Nanobody recognition of SecB

The target is the preprotein translocase subunit SecB from Bacillota, and the sequence shown may be a single domain of it.

Target sequence: MSMIKCEEVCLFEEAFKRNLNDVEKKDNIPVKLETNFAPNTSKEVQDAKLELLMIIGEENAERYAFYYKIKVAGIFSWYEERMSIEEAQKEIELKGMEILYSFIRTYFYDTLKKASMDPIVLPPVRFN

Starting nanobody (VHH): DVQLVESGGGLVQPGGSLRLSCAASGFFLGLLTIGWFRQAPGKEREFIGAINQQDGSIYYAVSEKGRFTISRDNSKNTLYLQMNSLRPEDTAVYYCAAGFVFNTGFGEENFVYWGQGTLVTVSS

The predicted pose of the binder on its target:
Amino acid sequence: MSMIKCEEVCLFEEAFKRNLNDVEKKDNIPVKLETNFAPNTSKEVQDAKLELLMIIGEENAERYAFYYKIKVAGIFSWYEERMSIEEAQKEIELKGMEILYSFIRTYFYDTLKKASMDPIVLPPVRFN
Amino acid sequence: DVQLVESGGGLVQPGGSLRLSCAASGFFLGLLTIGWFRQAPGKEREFIGAINQQDGSIYYAVSEKGRFTISRDNSKNTLYLQMNSLRPEDTAVYYCAAGFVFNTGFGEENFVYWGQGTLVTVSS
Repeated sequence: MSMIKCEEVCLFEEAFKRNLNDVEKKDNIPVKLETNFAPNTSKEVQDAKLELLMIIGEENAERYAFYYKIKVAGIFSWYEERMSIEEAQKEIELKGMEILYSFIRTYFYDTLKKASMDPIVLPPVRFN
Repeated sequence: DVQLVESGGGLVQPGGSLRLSCAASGFFLGLLTIGWFRQAPGKEREFIGAINQQDGSIYYAVSEKGRFTISRDNSKNTLYLQMNSLRPEDTAVYYCAAGFVFNTGFGEENFVYWGQGTLVTVSS
């Protein structure tokens, strides 16, 4: 039973650019992955936002097959009143990241399909 | 499509040095952490250190005493493990492994891709 609940997932930004001059896939494409945690400003409301930003490739570099940027955010809540914001942040960053990453995997797959590219599946994430 | 191939293992005398290589390939290597593990006979697999491919940060196991150095050749997607002042207790199969390690520890369960291993034997 999870002590946190995912209330909503929103797509904030998605950008895709396919490079037609180099269709070869090369190893070690640049990837940036960042999170941002923002608790509700009201202390009486037990929810927080977790943002996940992923960037694949380089925006103006034609040496990679594509450039992809996506930012998703989730609203997470907990109603155990004894749970500190620090404890909630740990749970949300662990389990919420897994949830947001799974949404990004789906969006990325769909974007490649729309571009008539062979599917490329992001590596799985494992938490214990 | 991630492949990891270790090389450079062999027999070395105590006090000697050896450099292991891990040739890595895969479209999303840049998302992964790539690291070195070893398994001595009769022992559990042990984390040595790793490099986060996203930002180049290098991490070593807390037990590491500074005899081993991890580096990367970006132009060839090769990771190195330089081992100095080798001792008989360093005898093990050395594995290159990769996984998505984000807000998690460096336990072997977080590394989903593994090479076949290369044997290092340290003896007179």

The site on the target takes in a loop from K25 to P30, strand residues including V31, L33, L52, M54, I56 and F66, helical residues including L94, M97, Y101 and F108, and a loop near the C-terminus, from I120 to F127. Both chains are numbered sequentially, so nanobody positions follow no antibody numbering scheme.

All structures and binding effects described here are computed, and none has been measured. Each candidate is made from, and compared with, the best design so far, called the reference. The first reference is the starting nanobody, which has no reliably modelled position on SecB.

1. With G30->S in CDR1 and Q54->N and I58->T in CDR2, predicted affinity decreases. Neither this candidate nor the reference can be placed on the target with confidence, so the comparison is uncertain and has no structural explanation.

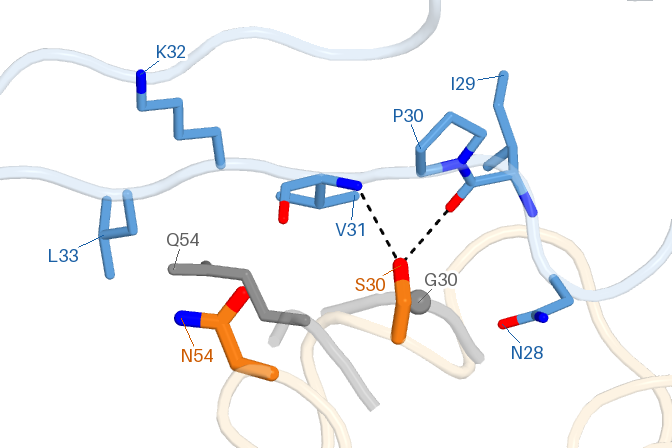
G30->S and Q54->N beside target residues N28 to L33, with old side chains gray, new ones orange and the target's residues blue. Each close-up shows one of several predicted models, with close polar atoms joined by dashes; only those that persist from model to model count as bonds in the text.

2. The single mutation F28->V in CDR1 decreases predicted affinity. Valine offers much less nonpolar surface than phenylalanine, which may be the cost, but the binding geometry is unresolved both before and after. The starting sequence remains the reference.

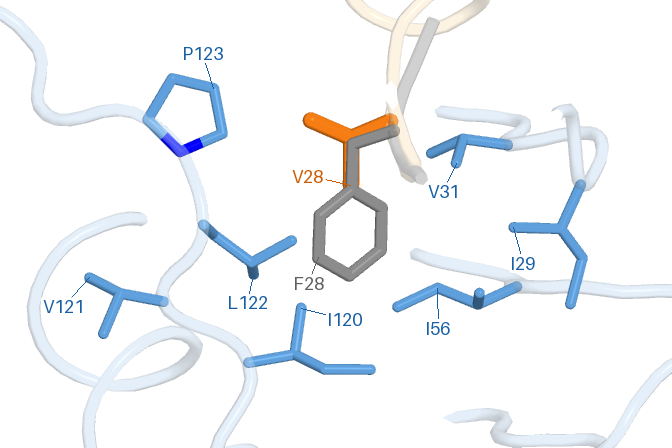
F28->V among target residues I29, V31, I56, I120, L122 and P123.

3. When G30->S is paired with V101->L in CDR3, predicted affinity increases. A defined complex now appears, in which binder S30 hydrogen-bonds to the backbone of target V31, while binder L101 only grazes target V125 and R126. The new hydroxyl plausibly helps fix CDR1 against the strand. Serine does not settle the complex in candidate 1, however, so the gain belongs to the pair. Both mutations are carried forward.

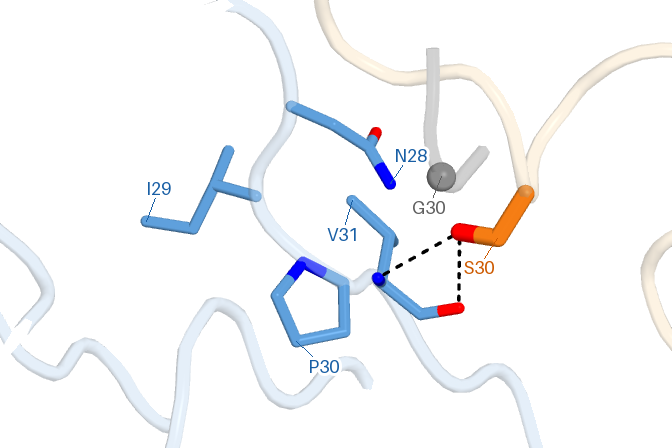
G30->S next to target N28, I29, P30 and V31.

4. L29->T in CDR1 brings a large decrease in predicted affinity. In the reference, binder L29 rests against target N28 and also bonds to it through its own backbone. With threonine, no dependable binding mode remains. A shorter, polar side chain that branches close to the main chain may both lose the packing and disturb the loop. Leucine is retained.

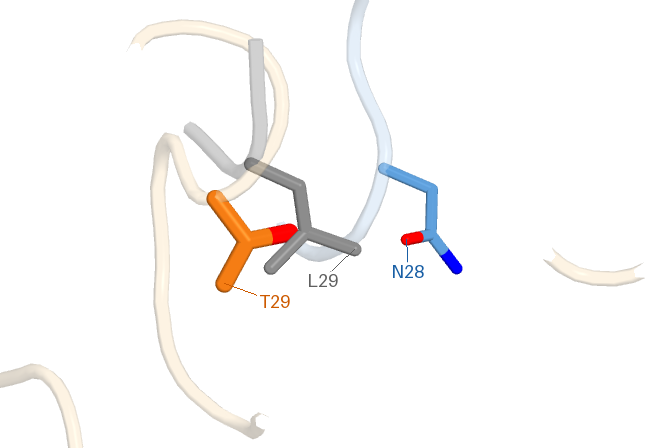
L29->T beside target N28.

5. The candidate with G26->P and L29->I in CDR1 and N110->E in CDR3 shows sharply decreased predicted affinity. The reference holds target N28 through the backbones of binder G26 and L29, and target R126 through a hydrogen bond from binder N110, whereas the candidate cannot be placed reliably. Proline lacks an amide hydrogen and restricts the backbone, and isoleucine branches as threonine does, so distortion of CDR1 is a reasonable guess. The three effects cannot be separated, and no mutation is kept.

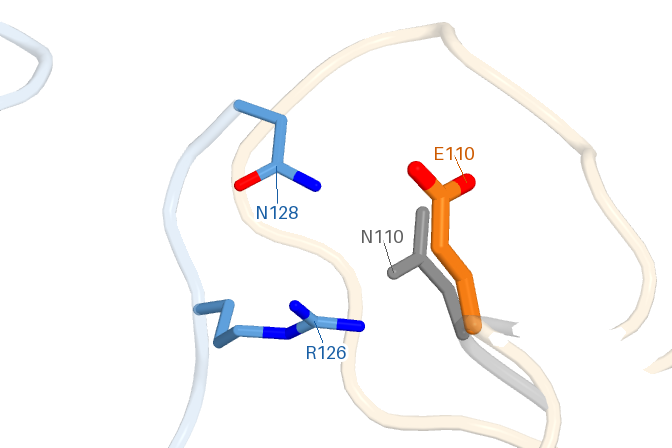
N110->E near target R126 and N128, with the candidate laid onto the pose of the reference.

6. With I58->T in CDR2 and F100->V in CDR3, predicted affinity increases. Binder position 58 makes no lasting contact with the target in either form. Binder F100 lies against target P123 and V125 and shares a backbone hydrogen bond with R126, whereas valine only brushes target Y101 and P123 to V125. Meanwhile CDR1 shifts: binder F27 trades its backbone bond with target D27 for bonds with N28 and I29 and reaches target F66, while binder L29 loses its bond to N28. The smaller residue in CDR3 may allow CDR1 to seat better. This candidate becomes the reference.

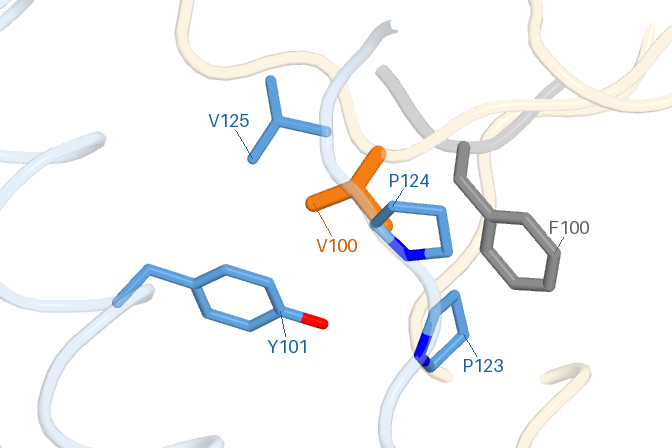
F100->V facing target Y101, P123, P124 and V125.

7. Together, G26->M, F27->V and V112->M decrease predicted affinity. The backbone bonds at binder positions 26 and 27 survive, but where the ring of binder F27 touches target K26, I29, F66 and I120, valine reaches only I29. In CDR3, methionine at 112 keeps target P124 and R126 but loses F127, and hydrogen bonds from binder S30 and N110 also disappear. The lost aromatic packing is a likely contributor. The reference stands.

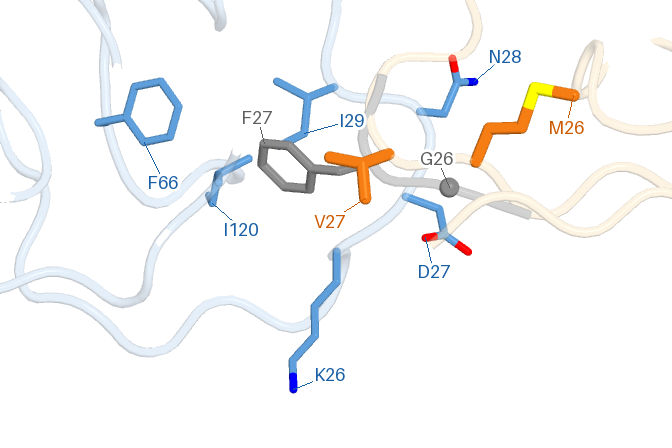
F27->V and G26->M with target residues K26 to I29, F66 and I120.

8. Q54->N alone leaves predicted affinity essentially unchanged. Either amide hydrogen-bonds to the backbone of target V31, so the shorter side chain appears sufficient. Elsewhere, binder N77 gains contact with target N28, while CDR3 gives up contacts with target L33, R126 and F127. The reference keeps glutamine.

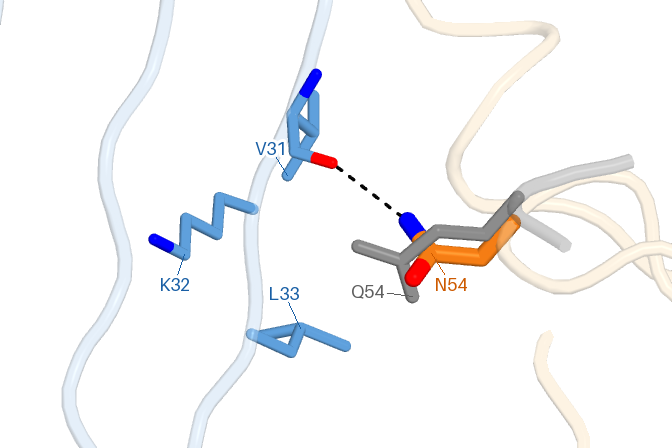
Q54->N alongside target V31, K32 and L33.

9. For the combination of L29->F, V100->F and V112->D, predicted affinity decreases. Several local changes look attractive: binder F29 still lies against target N28, binder F100 covers target L33, Y101 and P123 to V125, and binder D112 replaces valine's packing with a salt bridge to target R126. Yet binder F27 loses its backbone bond with target N28, and binder L31 and F102 lose target Y101 and L33 respectively. A closer grip on the target's C-terminal loop may come at the expense of the rest of the site. The candidate is set aside.

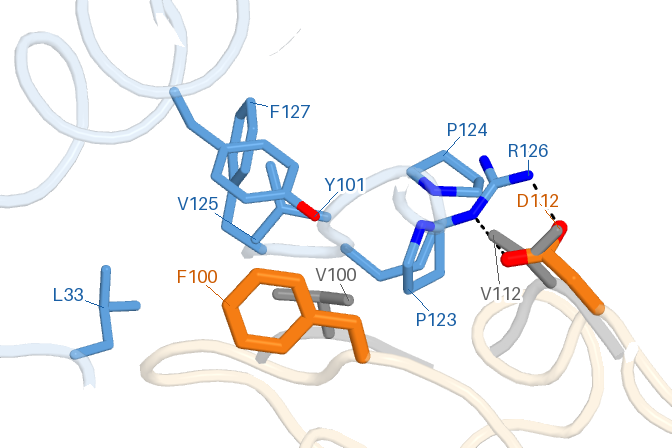
V100->F and V112->D with target L33, Y101 and P123 to F127.

10. V100->W, N110->W and Y113->I, all in CDR3, make little difference to predicted affinity. Binder W100 rests on target P123 and V125 and bonds to the backbone of R126. Binder W110 exchanges a hydrogen bond for packing against target R126 and N128, and isoleucine at 113 loses the tyrosine's contact with target P123. In CDR1, binder G26 and F27 give up their backbone bonds as F28 and L29 form others with target N28. Gains and losses seem to cancel, and the reference is unchanged.

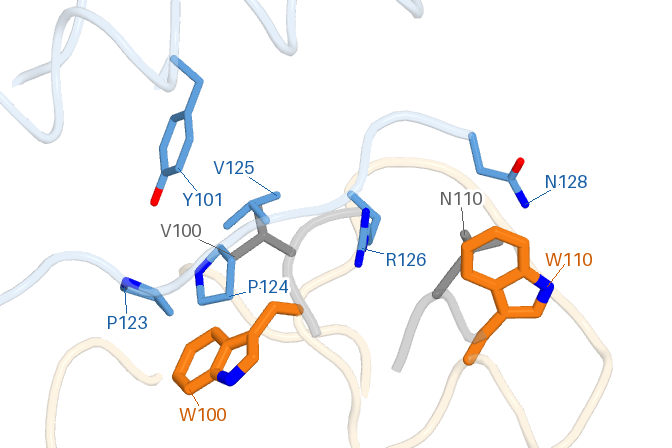
V100->W and N110->W with target Y101, P123 to R126 and N128.

11. Pairing Q54->N with V112->A decreases predicted affinity. Binder N54 keeps the bond to target V31. Valine at 112 spans target P124, R126 and F127, but alanine touches only F127, and binder S30 loses a backbone bond to target N28. Since Q54->N alone is neutral on this reference, the smaller residue at 112 is the likelier cause in this setting. Neither mutation is adopted.

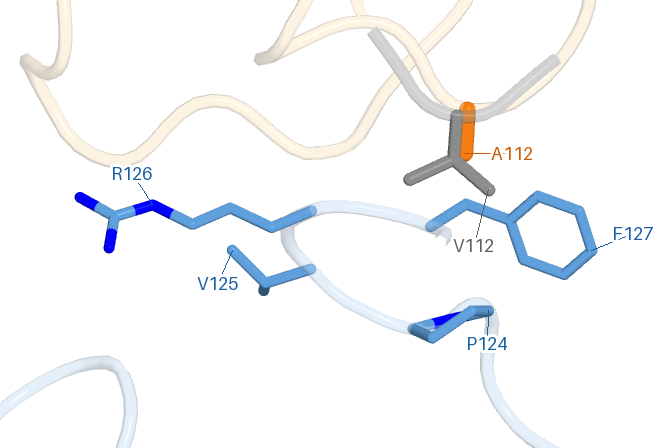
V112->A beside target P124, V125, R126 and F127.

12. With F27->V and F102->Q, predicted affinity decreases steeply. Each mutation removes a ring from a largely nonpolar patch: binder F27 from target I29, F66 and I120, and binder F102, in CDR3, from target L33, M97, Y101 and V125. The modelled complex loses its definition. Valine at 27 still permits a defined complex in candidate 7, which suggests that polar glutamine at 102 adds to the damage. Both phenylalanines stay.

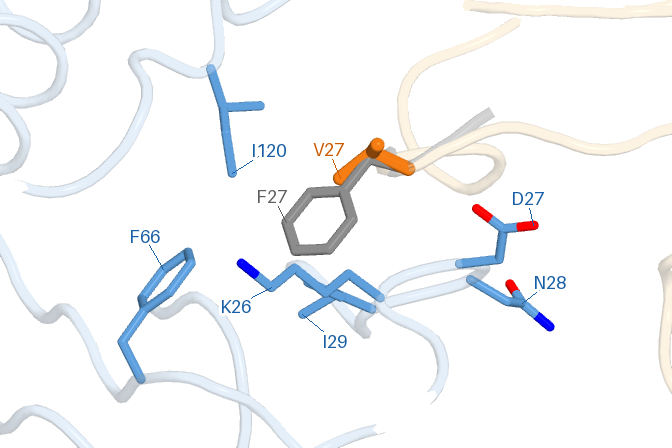
F27->V near target residues K26 to I29, F66 and I120.

13. G26->D, G99->K and V112->A together increase predicted affinity. Binder D26 keeps glycine's backbone bond with target N28, binder K99 has no persistent target contact, and A112 again touches only target F127. The gains lie elsewhere: binder Q54 and L101 now meet target L33, and binder F102 reaches target L52. Against this, binder F28 loses target V31 and binder S30 loses two hydrogen bonds. Contacts at the mutated positions do not explain the result, although the new residues at 26 and 99 might reshape their loops. All three mutations enter the reference.

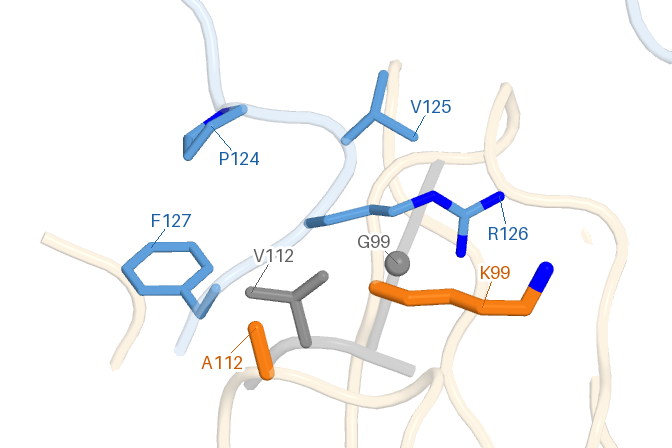
V112->A and G99->K with target residues P124 to F127.

14. D26->G with F28->M greatly decreases predicted affinity. In the reference, binder F28 sits in a hydrophobic pocket formed by target I29, I56, F108, I120, L122 and P123. The candidate has no trustworthy placement. Glycine at 26 supports a defined complex in earlier references, so suspicion falls mainly on methionine, whose flexible chain may fill this pocket less well than a flat, rigid ring. The reference is retained.

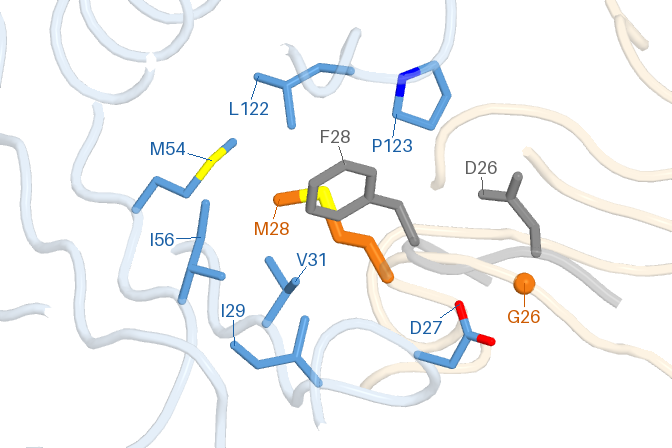
F28->M and D26->G with target D27, I29, V31, M54, I56, L122 and P123.

15. A large decrease in predicted affinity follows F27->Y, S30->N and F102->M. Tyrosine at 27 keeps target I29 and I120 but loses K26, F66 and the backbone bond with N28, perhaps because its hydroxyl is hard to accommodate. Of the target residues around binder F102, namely L33, L52, M54, M97 and Y101, methionine retains only M97. A new hydrogen bond from binder N30 to the backbone of target V31 apparently cannot offset the thinner packing at both patches, and the candidate is dropped.

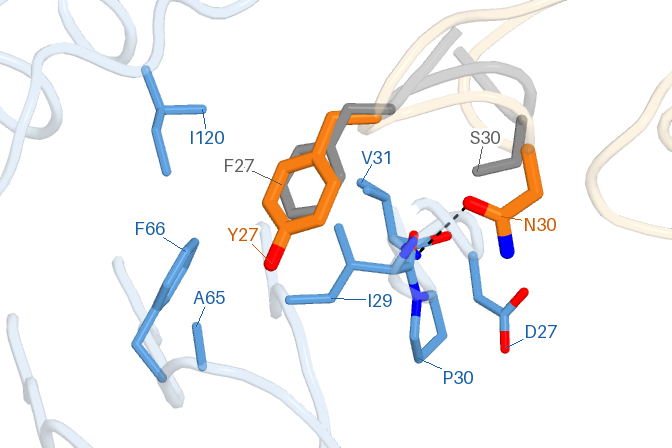
F27->Y and S30->N with target D27, I29, P30, V31, F66 and I120.

16. With D26->Q and F27->V, predicted affinity decreases. Binder Q26 loses the backbone bond with target N28 and makes only glancing contact with D27, N28 and P123. Binder V27 repeats the pattern of candidate 7, keeping its backbone bonds while its packing shrinks to target I29. Those bonds seem not to make up for the ring, though either mutation may contribute. Neither is kept.

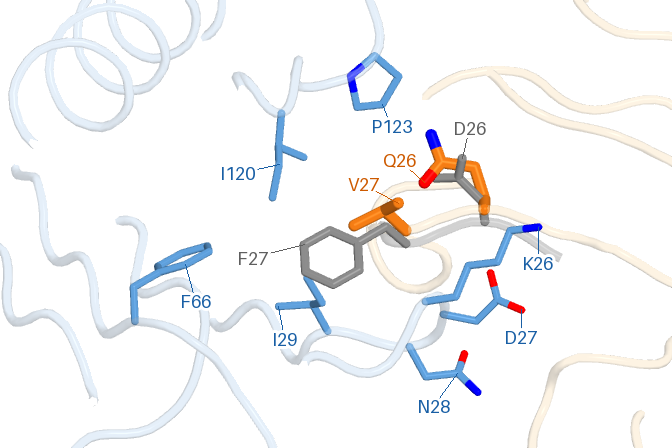
F27->V and D26->Q with target residues K26 to I29, F66, I120 and P123.

17. Q54->N, made alone on the reference from candidate 13, increases predicted affinity. Like glutamine, asparagine bonds to the backbone of target V31 and lies against L33. The visible difference is in CDR1, where binder S30 regains its hydrogen bond to the backbone of target I29. The shorter amide may let the neighbouring loop settle closer. Because the same mutation is neutral in candidate 8, its benefit appears to depend on the surrounding sequence. It is carried forward.

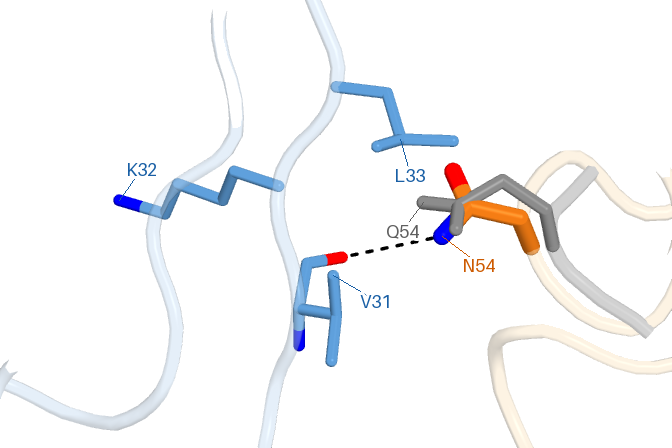
Q54->N next to target V31, K32 and L33.

18. L31->W in CDR1 decreases predicted affinity by a wide margin. Binder L31 fits against target V31 and L33, and with tryptophan the nanobody has no well-defined position. The indole is probably too bulky for the space against this strand, and leucine stays.

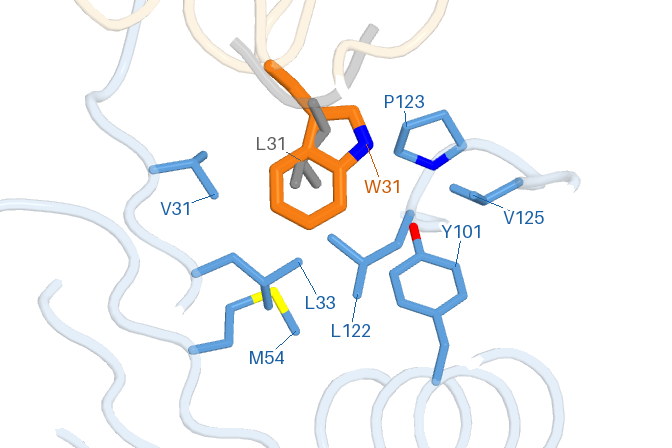
L31->W among target V31, L33, M54, Y101, L122, P123 and V125.

The best design overall is candidate 17, with a confidently modelled interface and a predicted affinity far above that of the start. It carries G26->D, G30->S, Q54->N, I58->T, G99->K, F100->V, V101->L and V112->A.

Final sequence: DVQLVESGGGLVQPGGSLRLSCAASDFFLSLLTIGWFRQAPGKEREFIGAINQNDGSTYYAVSEKGRFTISRDNSKNTLYLQMNSLRPEDTAVYYCAAKVLFNTGFGEENFAYWGQGTLVTVSS

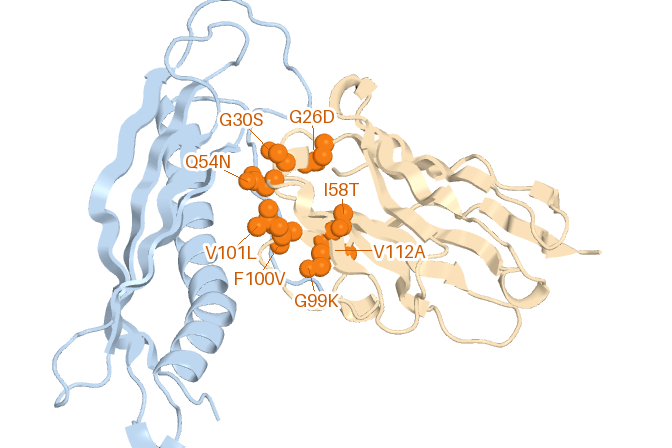
The whole final complex, with the target pale blue, the binder pale orange and the side chains that differ from the start as orange spheres.

Against this target, the predictions favor phenylalanine at three binder positions, each on a nonpolar patch. F27 covers target I29, F66 and I120, F28 fills the pocket around target I56, F108 and L122, and F102 meets target L33, L52, M54, M97 and Y101. Every candidate that replaces one of these rings has lower predicted affinity, although most carry other mutations too.

Around the rings, the predictions favor hydrogen bonds that involve the main chain. The backbones of binder D26 and F27 pair with target N28 and I29, and small polar side chains, S30 and N54, bond to the backbone of target I29 and V31. Leucine suits binder positions 29, 31 and 101. Binder V100, N103 and A112 line the target's C-terminal loop, though alanine at 112 is favored only in company with D26 and K99.

The changes to avoid, on these predictions, are loss of the aromatic rings, threonine and probably isoleucine at binder position 29, and tryptophan at 31. Large aromatics at 100 add local contacts without a net predicted gain in the combinations tried, and each time CDR1 makes different backbone bonds, so extra packing in CDR3 looks worthwhile only if CDR1 stays seated.